Nanobody substitutions against a Mycobacteroides WXG100 protein

The surface this binder covers is built from helices, with nonpolar side chains lying among polar and charged ones. It belongs to a WXG100 family type VII secretion target from Mycobacteroides, and the binder is a nanobody (VHH) of 116 residues. All structures and outcomes here are computed rather than measured, so real binding may differ.

Target sequence: MIGTMTEIQWDMEAMRQTASILEGRADALRTKGASESGIATLVVTDITALAGRWRGPMADEITKHAEKISQAGSVSAETLDKLVAVYRSTADECDATEQQNGGFFV

Starting nanobody: EVQLQASGGGLVQAGGSLRLSCAASRSISSLLRMGWYRQAPGKQRELVASILLFGFTNYPDSVKGRFAISRDNAENTVYLQMNSLKPEDTAVYYCNTQDFGGREFWGQGTQVTVSS

Predicted structure:
């Protein structure tokens, strides 16, 4: 299904872009004097935007990430590093699953 | 180093259920990803379920809706609930984990045989 593959590729690209943004937020915490509460506000916005663009079945889980950070009111660089790793691994694993399901990727 | 012990395989009739367990030698809350793979004779190993830190799960179409992965951080154990089993689910099932450094660790397999 060409439309289904397009939606999956779009979702994975958006997730990778979000991971890169969050990586920059972690850097801001470490090297630029940003506050954890200030970064938390930006990260909630970043993840909420991802959830809104997400076409796949995991939109609720993405929304929960933003909700947890919003409720905590702060986020550490270490937490952002873990989110970056999770988002990148999710995108990579979805690509691999598409190959397993008979997709046209390598 | 993470050591993984898979268990819970066996012989079951089509339509039946099994629950596989994978016990880890260290805290699973410190690991990026845990997953279940299967390999039938003469076939490539394939992912059947994964669970990542922060709640993402992933399943191929062949098992989606029938298999469910979950974890118990207190027991350092990941489970695979397999429902509505079919003969084509017959395989050796392996659990696997990946740490945040990119290292992968594999358990010994557990045989699942589904008879018609």
């Amino acid at each position: 299904m060409i439309g289904t593959m397009t939606e999956i590729q779009w979702d994975m690209e958006a997730m990778r872009q979000t991971a890169s943004i969050l990586e920059g937020r972690a850097d801001a915490l470490r090297t630029k004097g940003a506050s954890e509460s200030g970064i938390a506000t930006l990260v909630v916005t970043d993840i909420t935007a991802l959830a809104g663009r997400w076409r796949g079945p995991m939109a609720d889980e993405i929304t929960k990430h933003a909700e947890k950070i919003s409720q905590a009111g702060s986020v550490s660089a270490e937490t952002l590093d873990k989110l970056v790793a999770v988002y990148r691994s999710t995108a990579d694993e979805c690509d691999a699953t598409e190959q397993q399901n008979g997709g046209f990727f390598v | 180093e993470v050591q993984l012990q898979a268990s819970g395989g066996g012989l079951v009739q089509a339509g039946g259920s099994l629950r596989l367990s994978c016990a880890a030698s260290r805290s699973i809350s410190s690991l990026l990803r845990m997953g279940w793979y299967r390999q039938a004779p003469g076939k490539q190993r394939e992912l059947v379920a994964s669970i990542l830190l922060f709640g993402f799960t992933n399943y191929p179409d062949s098992v989606k809706g029938r298999f469910a992965i979950s974890r118990d951080n207190a027991e350092n154990t990941v489970y695979l609930q397999m429902n509505s089993l079919k003969p084509e689910d017959t395989a050796v099932y392996y659990c696997n984990t990946q740490d945040f450094g990119g290292r992968e660790f594999w358990g010994q397999g557990t045989q699942v045989t589904v008879s018609s």

Numbering is sequential along each chain, with no antibody scheme, and residues belong to the binder unless called the target's. Initially, CDR2 covers a patch around target H65, V86, T90 and E93, CDR1 and CDR3 meet target A85, and the framework reaches target Q100 and N101. Each trial modifies the parent, meaning the best design so far, and its substitutions are carried forward only if they improve on it.

1. What does L32D/F54N do to complex formation with the target? Complex formation is predicted to be strongly disfavoured. In the parent, L32 of CDR1 rests on target A85 and V86, while F54 of CDR2 lies against target H65, K82, L83 and V86. The variant cannot be placed reliably, plausibly because small polar side chains are poor partners for these largely nonpolar surfaces.

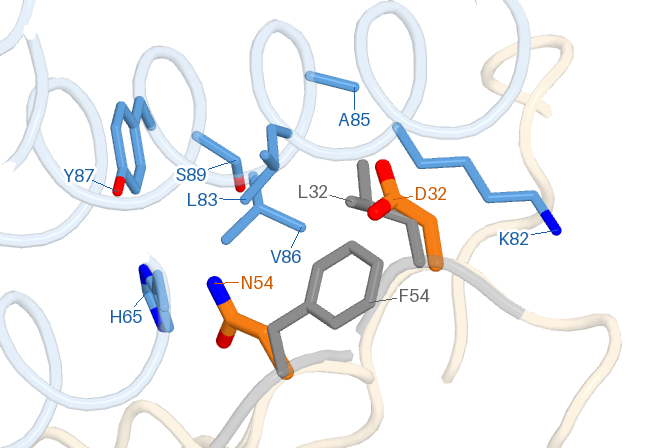
L32D/F54N near target H65, K82, A85 and V86, with old side chains gray, new ones orange and target residues blue. These views use one predicted model apiece and draw its polar contacts as dashes; the text follows the consensus of the predictions, so the two can differ.

2. True or false: with F54L/N58K, the nanobody no longer binds as well as the parent? True, it is predicted to bind less well, and its position becomes uncertain. Leucine keeps position 54 nonpolar but lacks the ring. In CDR2, lysine replaces an asparagine that touches target E93 and hydrogen-bonds to target T97. Either substitution could be responsible.

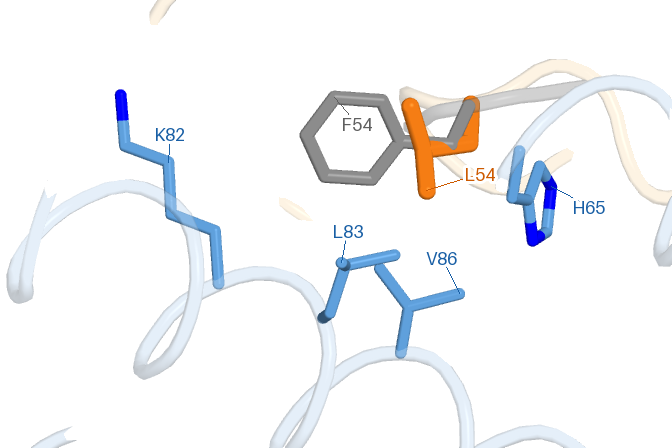
F54L beside target H65, K82, L83 and V86.

3. Does the F54Y/F56L variant bind less or more avidly than the parent? Far more avidly, according to the prediction, and it becomes the parent. Y54 keeps the contacts of F54, including a backbone hydrogen bond to target H65. Nearby in CDR2, L56 still meets target M58, H65, V86, Y87 and T90, but gives up target M15, E61 and I62. Leucine may fit more comfortably, although the contacts neither explain the gain nor assign it to one substitution.

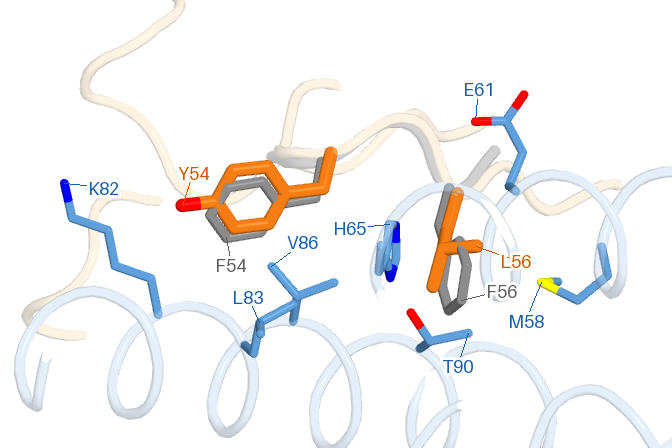
F54Y/F56L among target M58, H65, K82, V86 and T90.

4. How would G55D/T57W change the interaction with the target? It is expected to strengthen it, and both CDR2 substitutions are kept. T57 only grazes target M58, whereas the broad ring of W57 lies against target P57, M58 and E61. Framework P60 also gains contact with target T97. The added packing may outweigh an apparent drawback, the negative charge of D55 close to target E61.

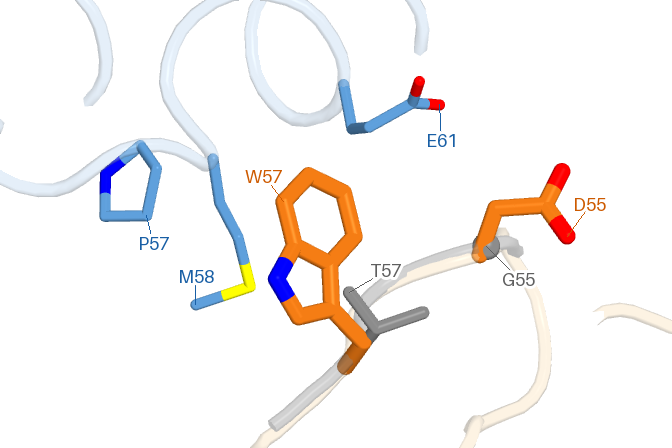
G55D/T57W next to target P57, M58 and E61.

5. How does S50Y/Y54E compare with the parent? It is predicted to underperform by a wide margin, with no dependable bound arrangement. S50 of CDR2 hydrogen-bonds to target E93 in the parent, and tyrosine may be too bulky to do the same. Glutamate at 54 puts a charge where a ring meets target L83 and V86, which is probably costly despite the positive target K82 nearby.

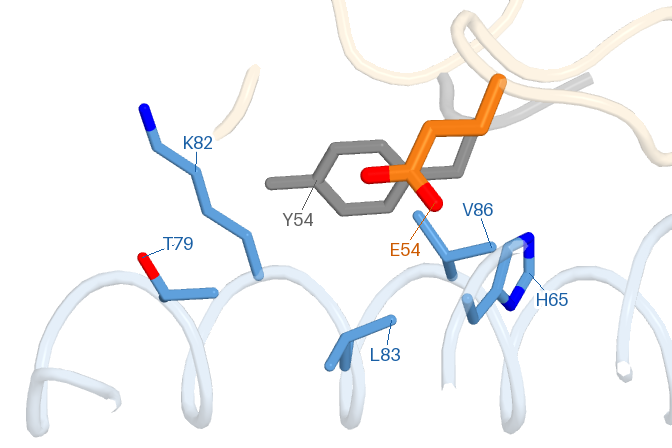
Y54E with target H65, T79, K82, L83 and V86.

6. What is the effect of S50D/F100M on complex formation? It is predicted to be heavily disfavoured, and no clear binding geometry emerges. Aspartate replaces the hydroxyl that bonds to target E93 with a charge likely to repel it. In CDR3, methionine replaces the ring that rests on target K82 and A85. The two effects cannot be separated.

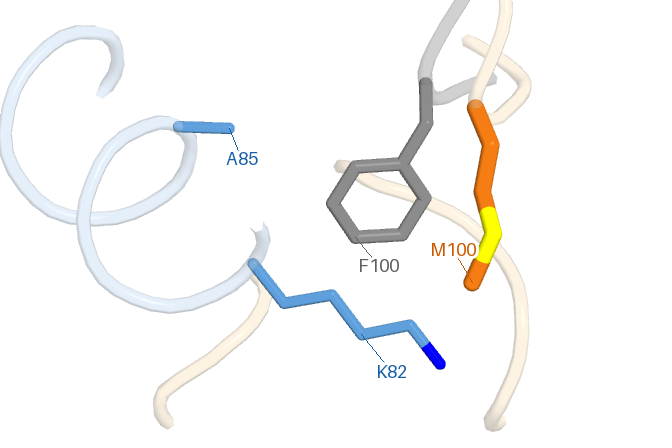
F100M beside target K82 and A85.

7. True or false: L52S/W57H leaves the nanobody binding less well than the parent? True, predicted binding is much poorer, and the complex is uncertain. L52 of CDR2 covers target V86 and S89, and W57 covers target P57, M58 and E61. Both replacements are smaller and more polar, so lost packing is a reasonable explanation, though it need not matter equally at both sites.

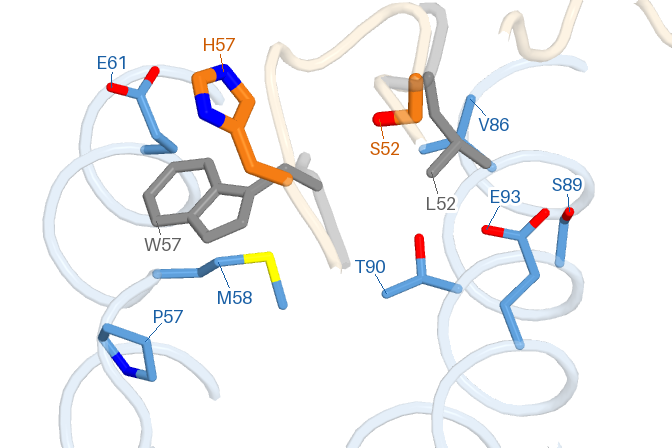
L52S/W57H near target P57, M58, E61, V86 and S89.

8. Is the target bound less or more avidly by N58D/F100G than by the parent? Much less avidly, as modelled, with no trustworthy placement. In the parent, N58 hydrogen-bonds to target T97 and the backbone of target E93, and touches target C94. Aspartate lacks the amide's hydrogen bond donor and brings a negative charge near target E93, while glycine at 100 leaves no side chain to cover target K82 and A85. Both could hurt.

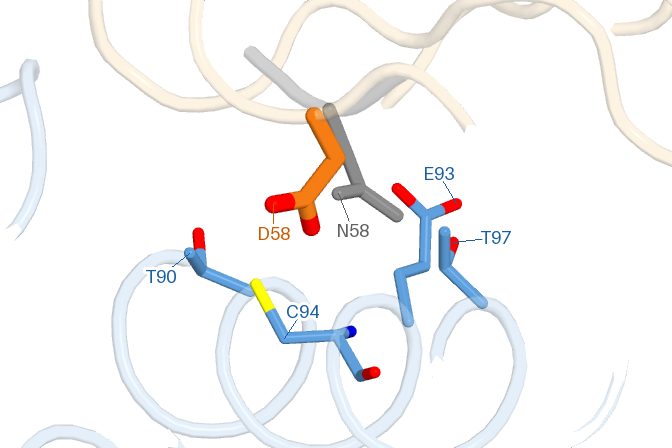
N58D among target T90, E93, C94 and T97.

9. How would L32I/R33S alter the interaction? It is expected to weaken it greatly, leaving the nanobody without a well-defined position. L32 now touches target A85, V86 and S89, and its CDR1 neighbour R33 forms a salt bridge with target E93. Short, neutral serine cannot replace that bridge. This seems the larger chemical change, but the different branching of isoleucine may also matter.

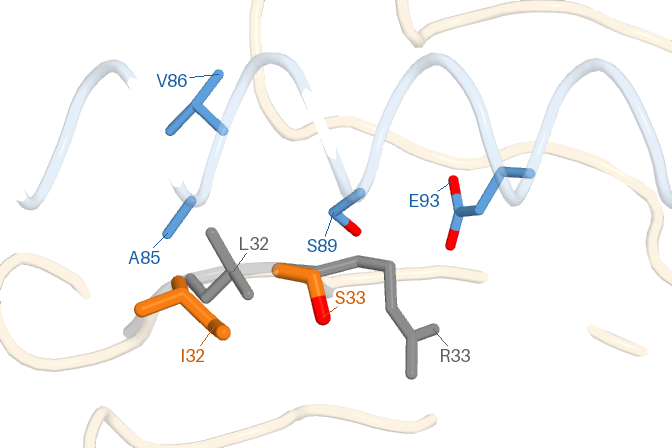
L32I/R33S facing target A85, V86, S89 and E93.

10. How does Q98H/F100Y measure up to the parent? It is predicted to fall far short. In the parent's CDR3, Q98 only brushes target S89, and F100 lies on target K82 and A85. The variant yields no reliable complex, and these contacts do not explain so large a loss from a peripheral substitution and an added hydroxyl.

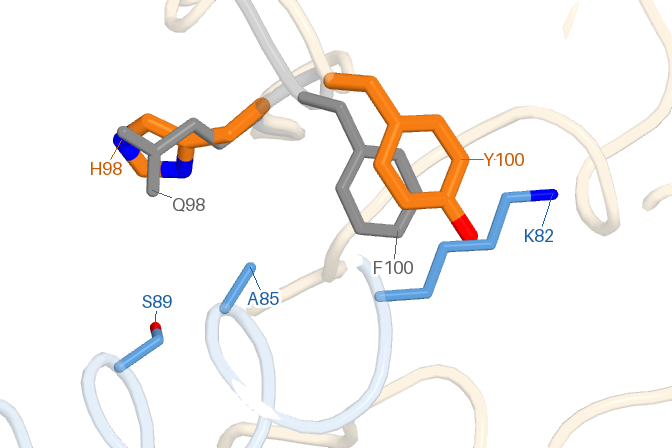
Q98H/F100Y near target K82, A85 and S89.

11. What does R33Y/S50G mean for complex formation? It is predicted to be strongly disfavoured, with the binding geometry unresolved. Both original side chains engage target E93, R33 through a salt bridge and S50 through a hydrogen bond. Tyrosine has no positive charge and glycine no hydroxyl, so the target's carboxylate is probably left short of partners.

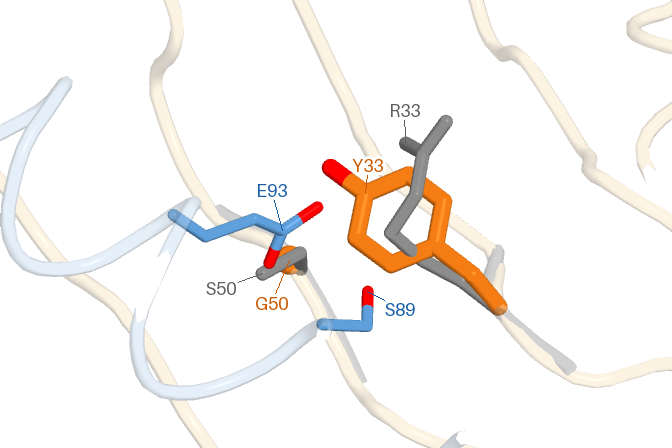
R33Y/S50G beside target S89 and E93.

12. True or false: with Y54Q/L56T, binding falls below that of the parent? True, it is predicted to fall far below, and no convincing complex forms. Y54 and L56 both press against target H65 and V86, with L56 also reaching target M58, Y87 and T90. Glutamine and threonine offer less nonpolar surface and probably cover this patch poorly.

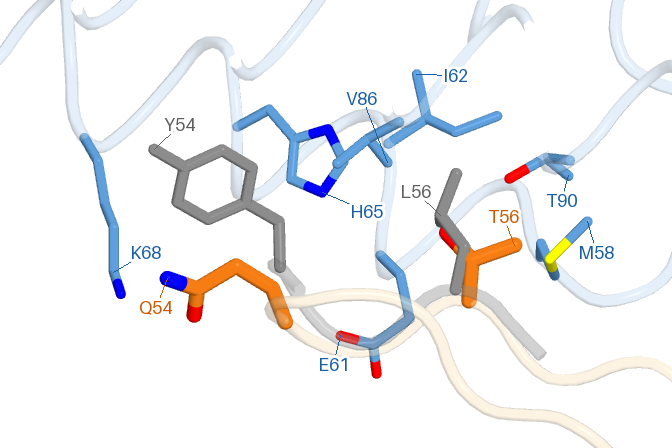
Y54Q/L56T among target M58, H65, V86 and T90.

13. Would R33I/Y54H bind less or more avidly than the parent? Far less avidly, the prediction says, and its contacts are too uncertain to describe. Isoleucine cannot form the salt bridge to target E93. Histidine keeps a ring at 54, but a smaller and more polar one, which may suit target L83 and V86 less well.

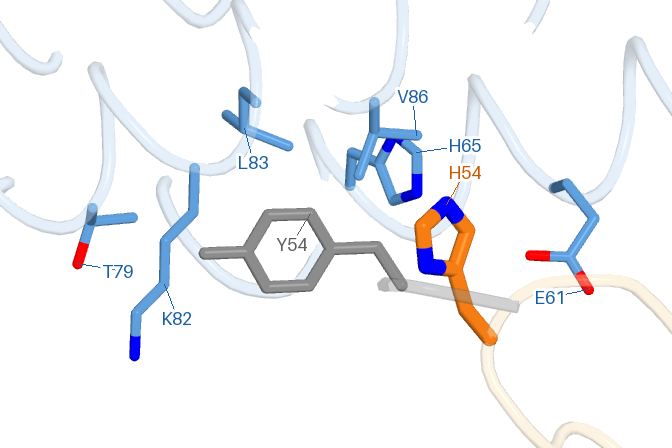
Y54H with target H65, K82, L83 and V86.

14. How would Y54D/F100Y affect the interaction? It is expected to weaken it severely, with no settled placement. Both parent rings touch target K82. Aspartate at 54 might attract that lysine, but probably cannot replace the packing against target L83 and V86. F100Y also appears in trial 10, again with a partner, so its own effect remains unknown.

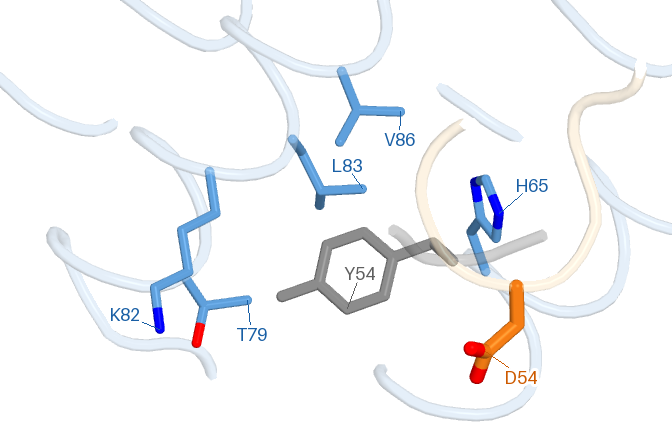
Y54D near target H65, T79, K82, L83 and V86.

15. How does Y54I/F100V fare against the parent? It is predicted to do far worse, and its bound position is unclear. Both replacements are hydrophobic, but they put compact, branched side chains where flat rings meet target H65, K82 and A85. This suggests that size or shape matters at one or both sites.

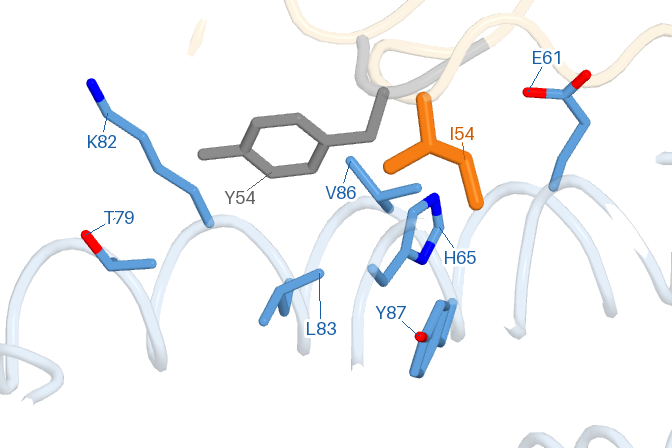
Y54I among target H65, K82, L83, V86 and Y87.

16. What does L52H/W57K do to complex formation? It is predicted to be favoured, and the variant becomes the parent. H52 retains contact with target V86 and S89, reaches target T90 and adds a hydrogen bond to target S89. K57 gives up the tryptophan's packing and only skims target M58. Around target E93, framework L47 gains contact, N58 shifts its hydrogen bond from backbone to side chain, and R33 loses its packing but keeps the salt bridge. P60 leaves target T97. Histidine's ability to both pack and hydrogen-bond plausibly suits this partly polar spot, although neither substitution is tested alone.

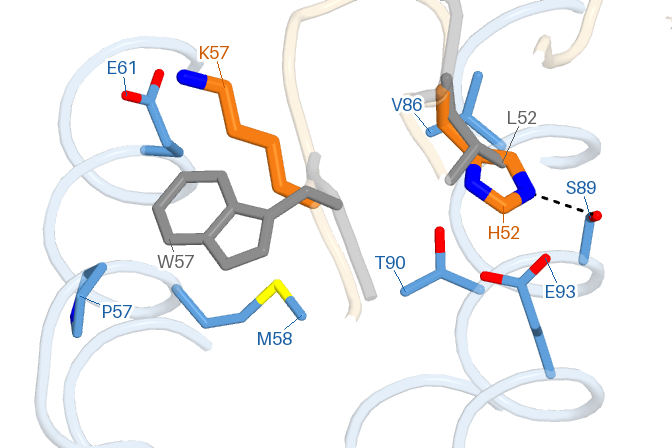
L52H/W57K near target M58, E61, V86, S89 and T90.

17. True or false: R33Y/L56D no longer binds as well as the parent? True, computed binding is much weaker, with no credible arrangement on the target. Tyrosine removes the charge that pairs with target E93. Aspartate at 56 would have to shed water to sit among target M58, V86 and Y87, which is likely to be costly.

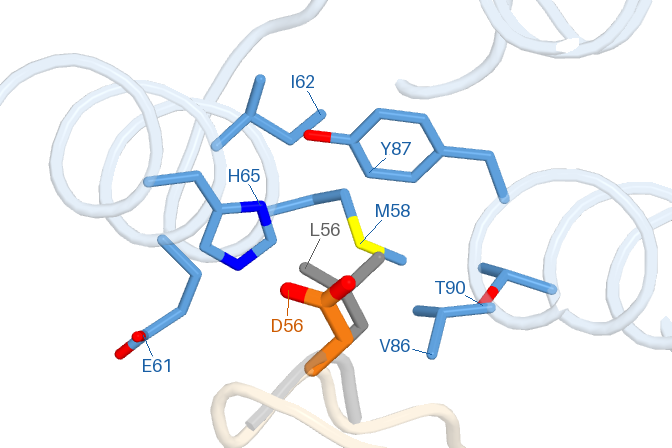
L56D among target M58, H65, V86, Y87 and T90.

18. Does N58Y/F100R hold the target less or more avidly than the parent? It is predicted to hold it far less avidly, and cannot be positioned with confidence. Tyrosine is probably too large to reproduce the hydrogen bonds of N58 to target E93 and T97. Arginine at 100 exchanges a nonpolar ring for a positive charge that target K82 may repel.

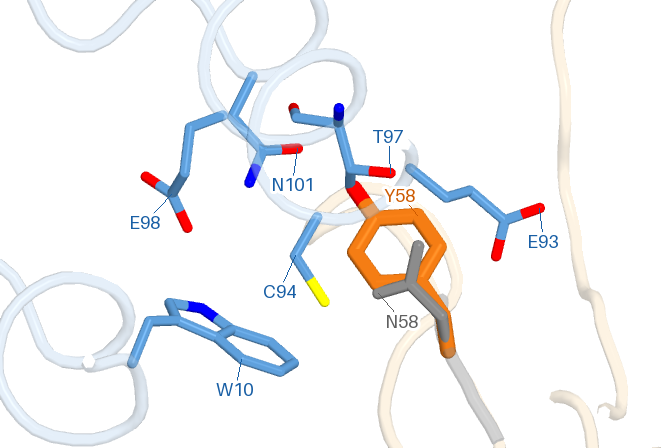
N58Y beside target E93, C94, T97 and N101.

19. How would R33N/H52L change the interaction? It is expected to weaken it sharply, leaving the complex ill defined. Asparagine cannot make the salt bridge to target E93, and leucine cannot make the histidine's hydrogen bond to target S89. Because earlier parents accommodate L52, the loss of R33 is the likelier cause, though none of those parents carries K57.

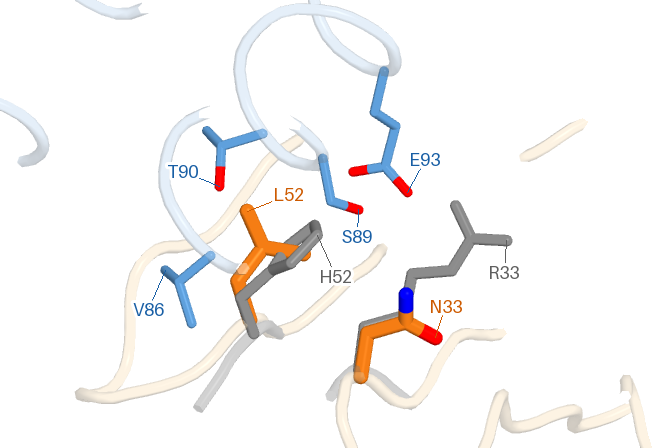
R33N/H52L facing target V86, S89, T90 and E93.

The best design overall comes from trial 16. It carries L52H/F54Y/G55D/F56L/T57K relative to the start and is predicted to bind far better, with a confidently modelled interface.

Final nanobody: EVQLQASGGGLVQAGGSLRLSCAASRSISSLLRMGWYRQAPGKQRELVASIHLYDLKNYPDSVKGRFAISRDNAENTVYLQMNSLKPEDTAVYYCNTQDFGGREFWGQGTQVTVSS

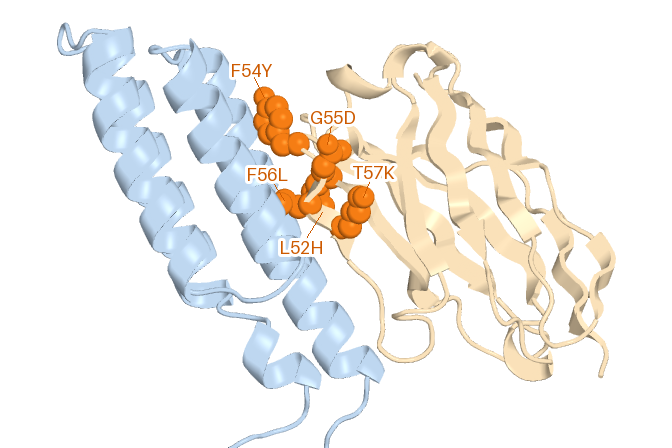
The whole final complex, with the target pale blue, the binder pale orange and side chains that differ from the start as orange spheres.

For this target, the predictions favour an interface centred on CDR2. They prefer a large aromatic side chain at 54, against target H65, K82, L83 and V86, and a nonpolar one at 56, with tyrosine and leucine the best pair tried. Position 52 appears to need enough bulk to cover target V86 and S89, and histidine also offers a hydrogen bond. L32 and F100 extend the nonpolar cover over target A85. Position 57 seems more permissive, since threonine, tryptophan and lysine each occur in a parent, while D55 is carried along without evidence that it helps.

The predictions also favour keeping the polar partners of target E93: a positive R33, a small hydroxyl-bearing S50 and the amide of N58, which also bonds to target T97. Framework E46 and D61 hydrogen-bond to target Q100 and N101 respectively, but are never varied.

Because all substitutions come in pairs, these preferences for single positions are inferences. On that basis, the predictions argue against removing R33, replacing the large ring at 54, making 56 polar, putting acidic or bulky residues at 50 or 58, or disturbing L32 and F100.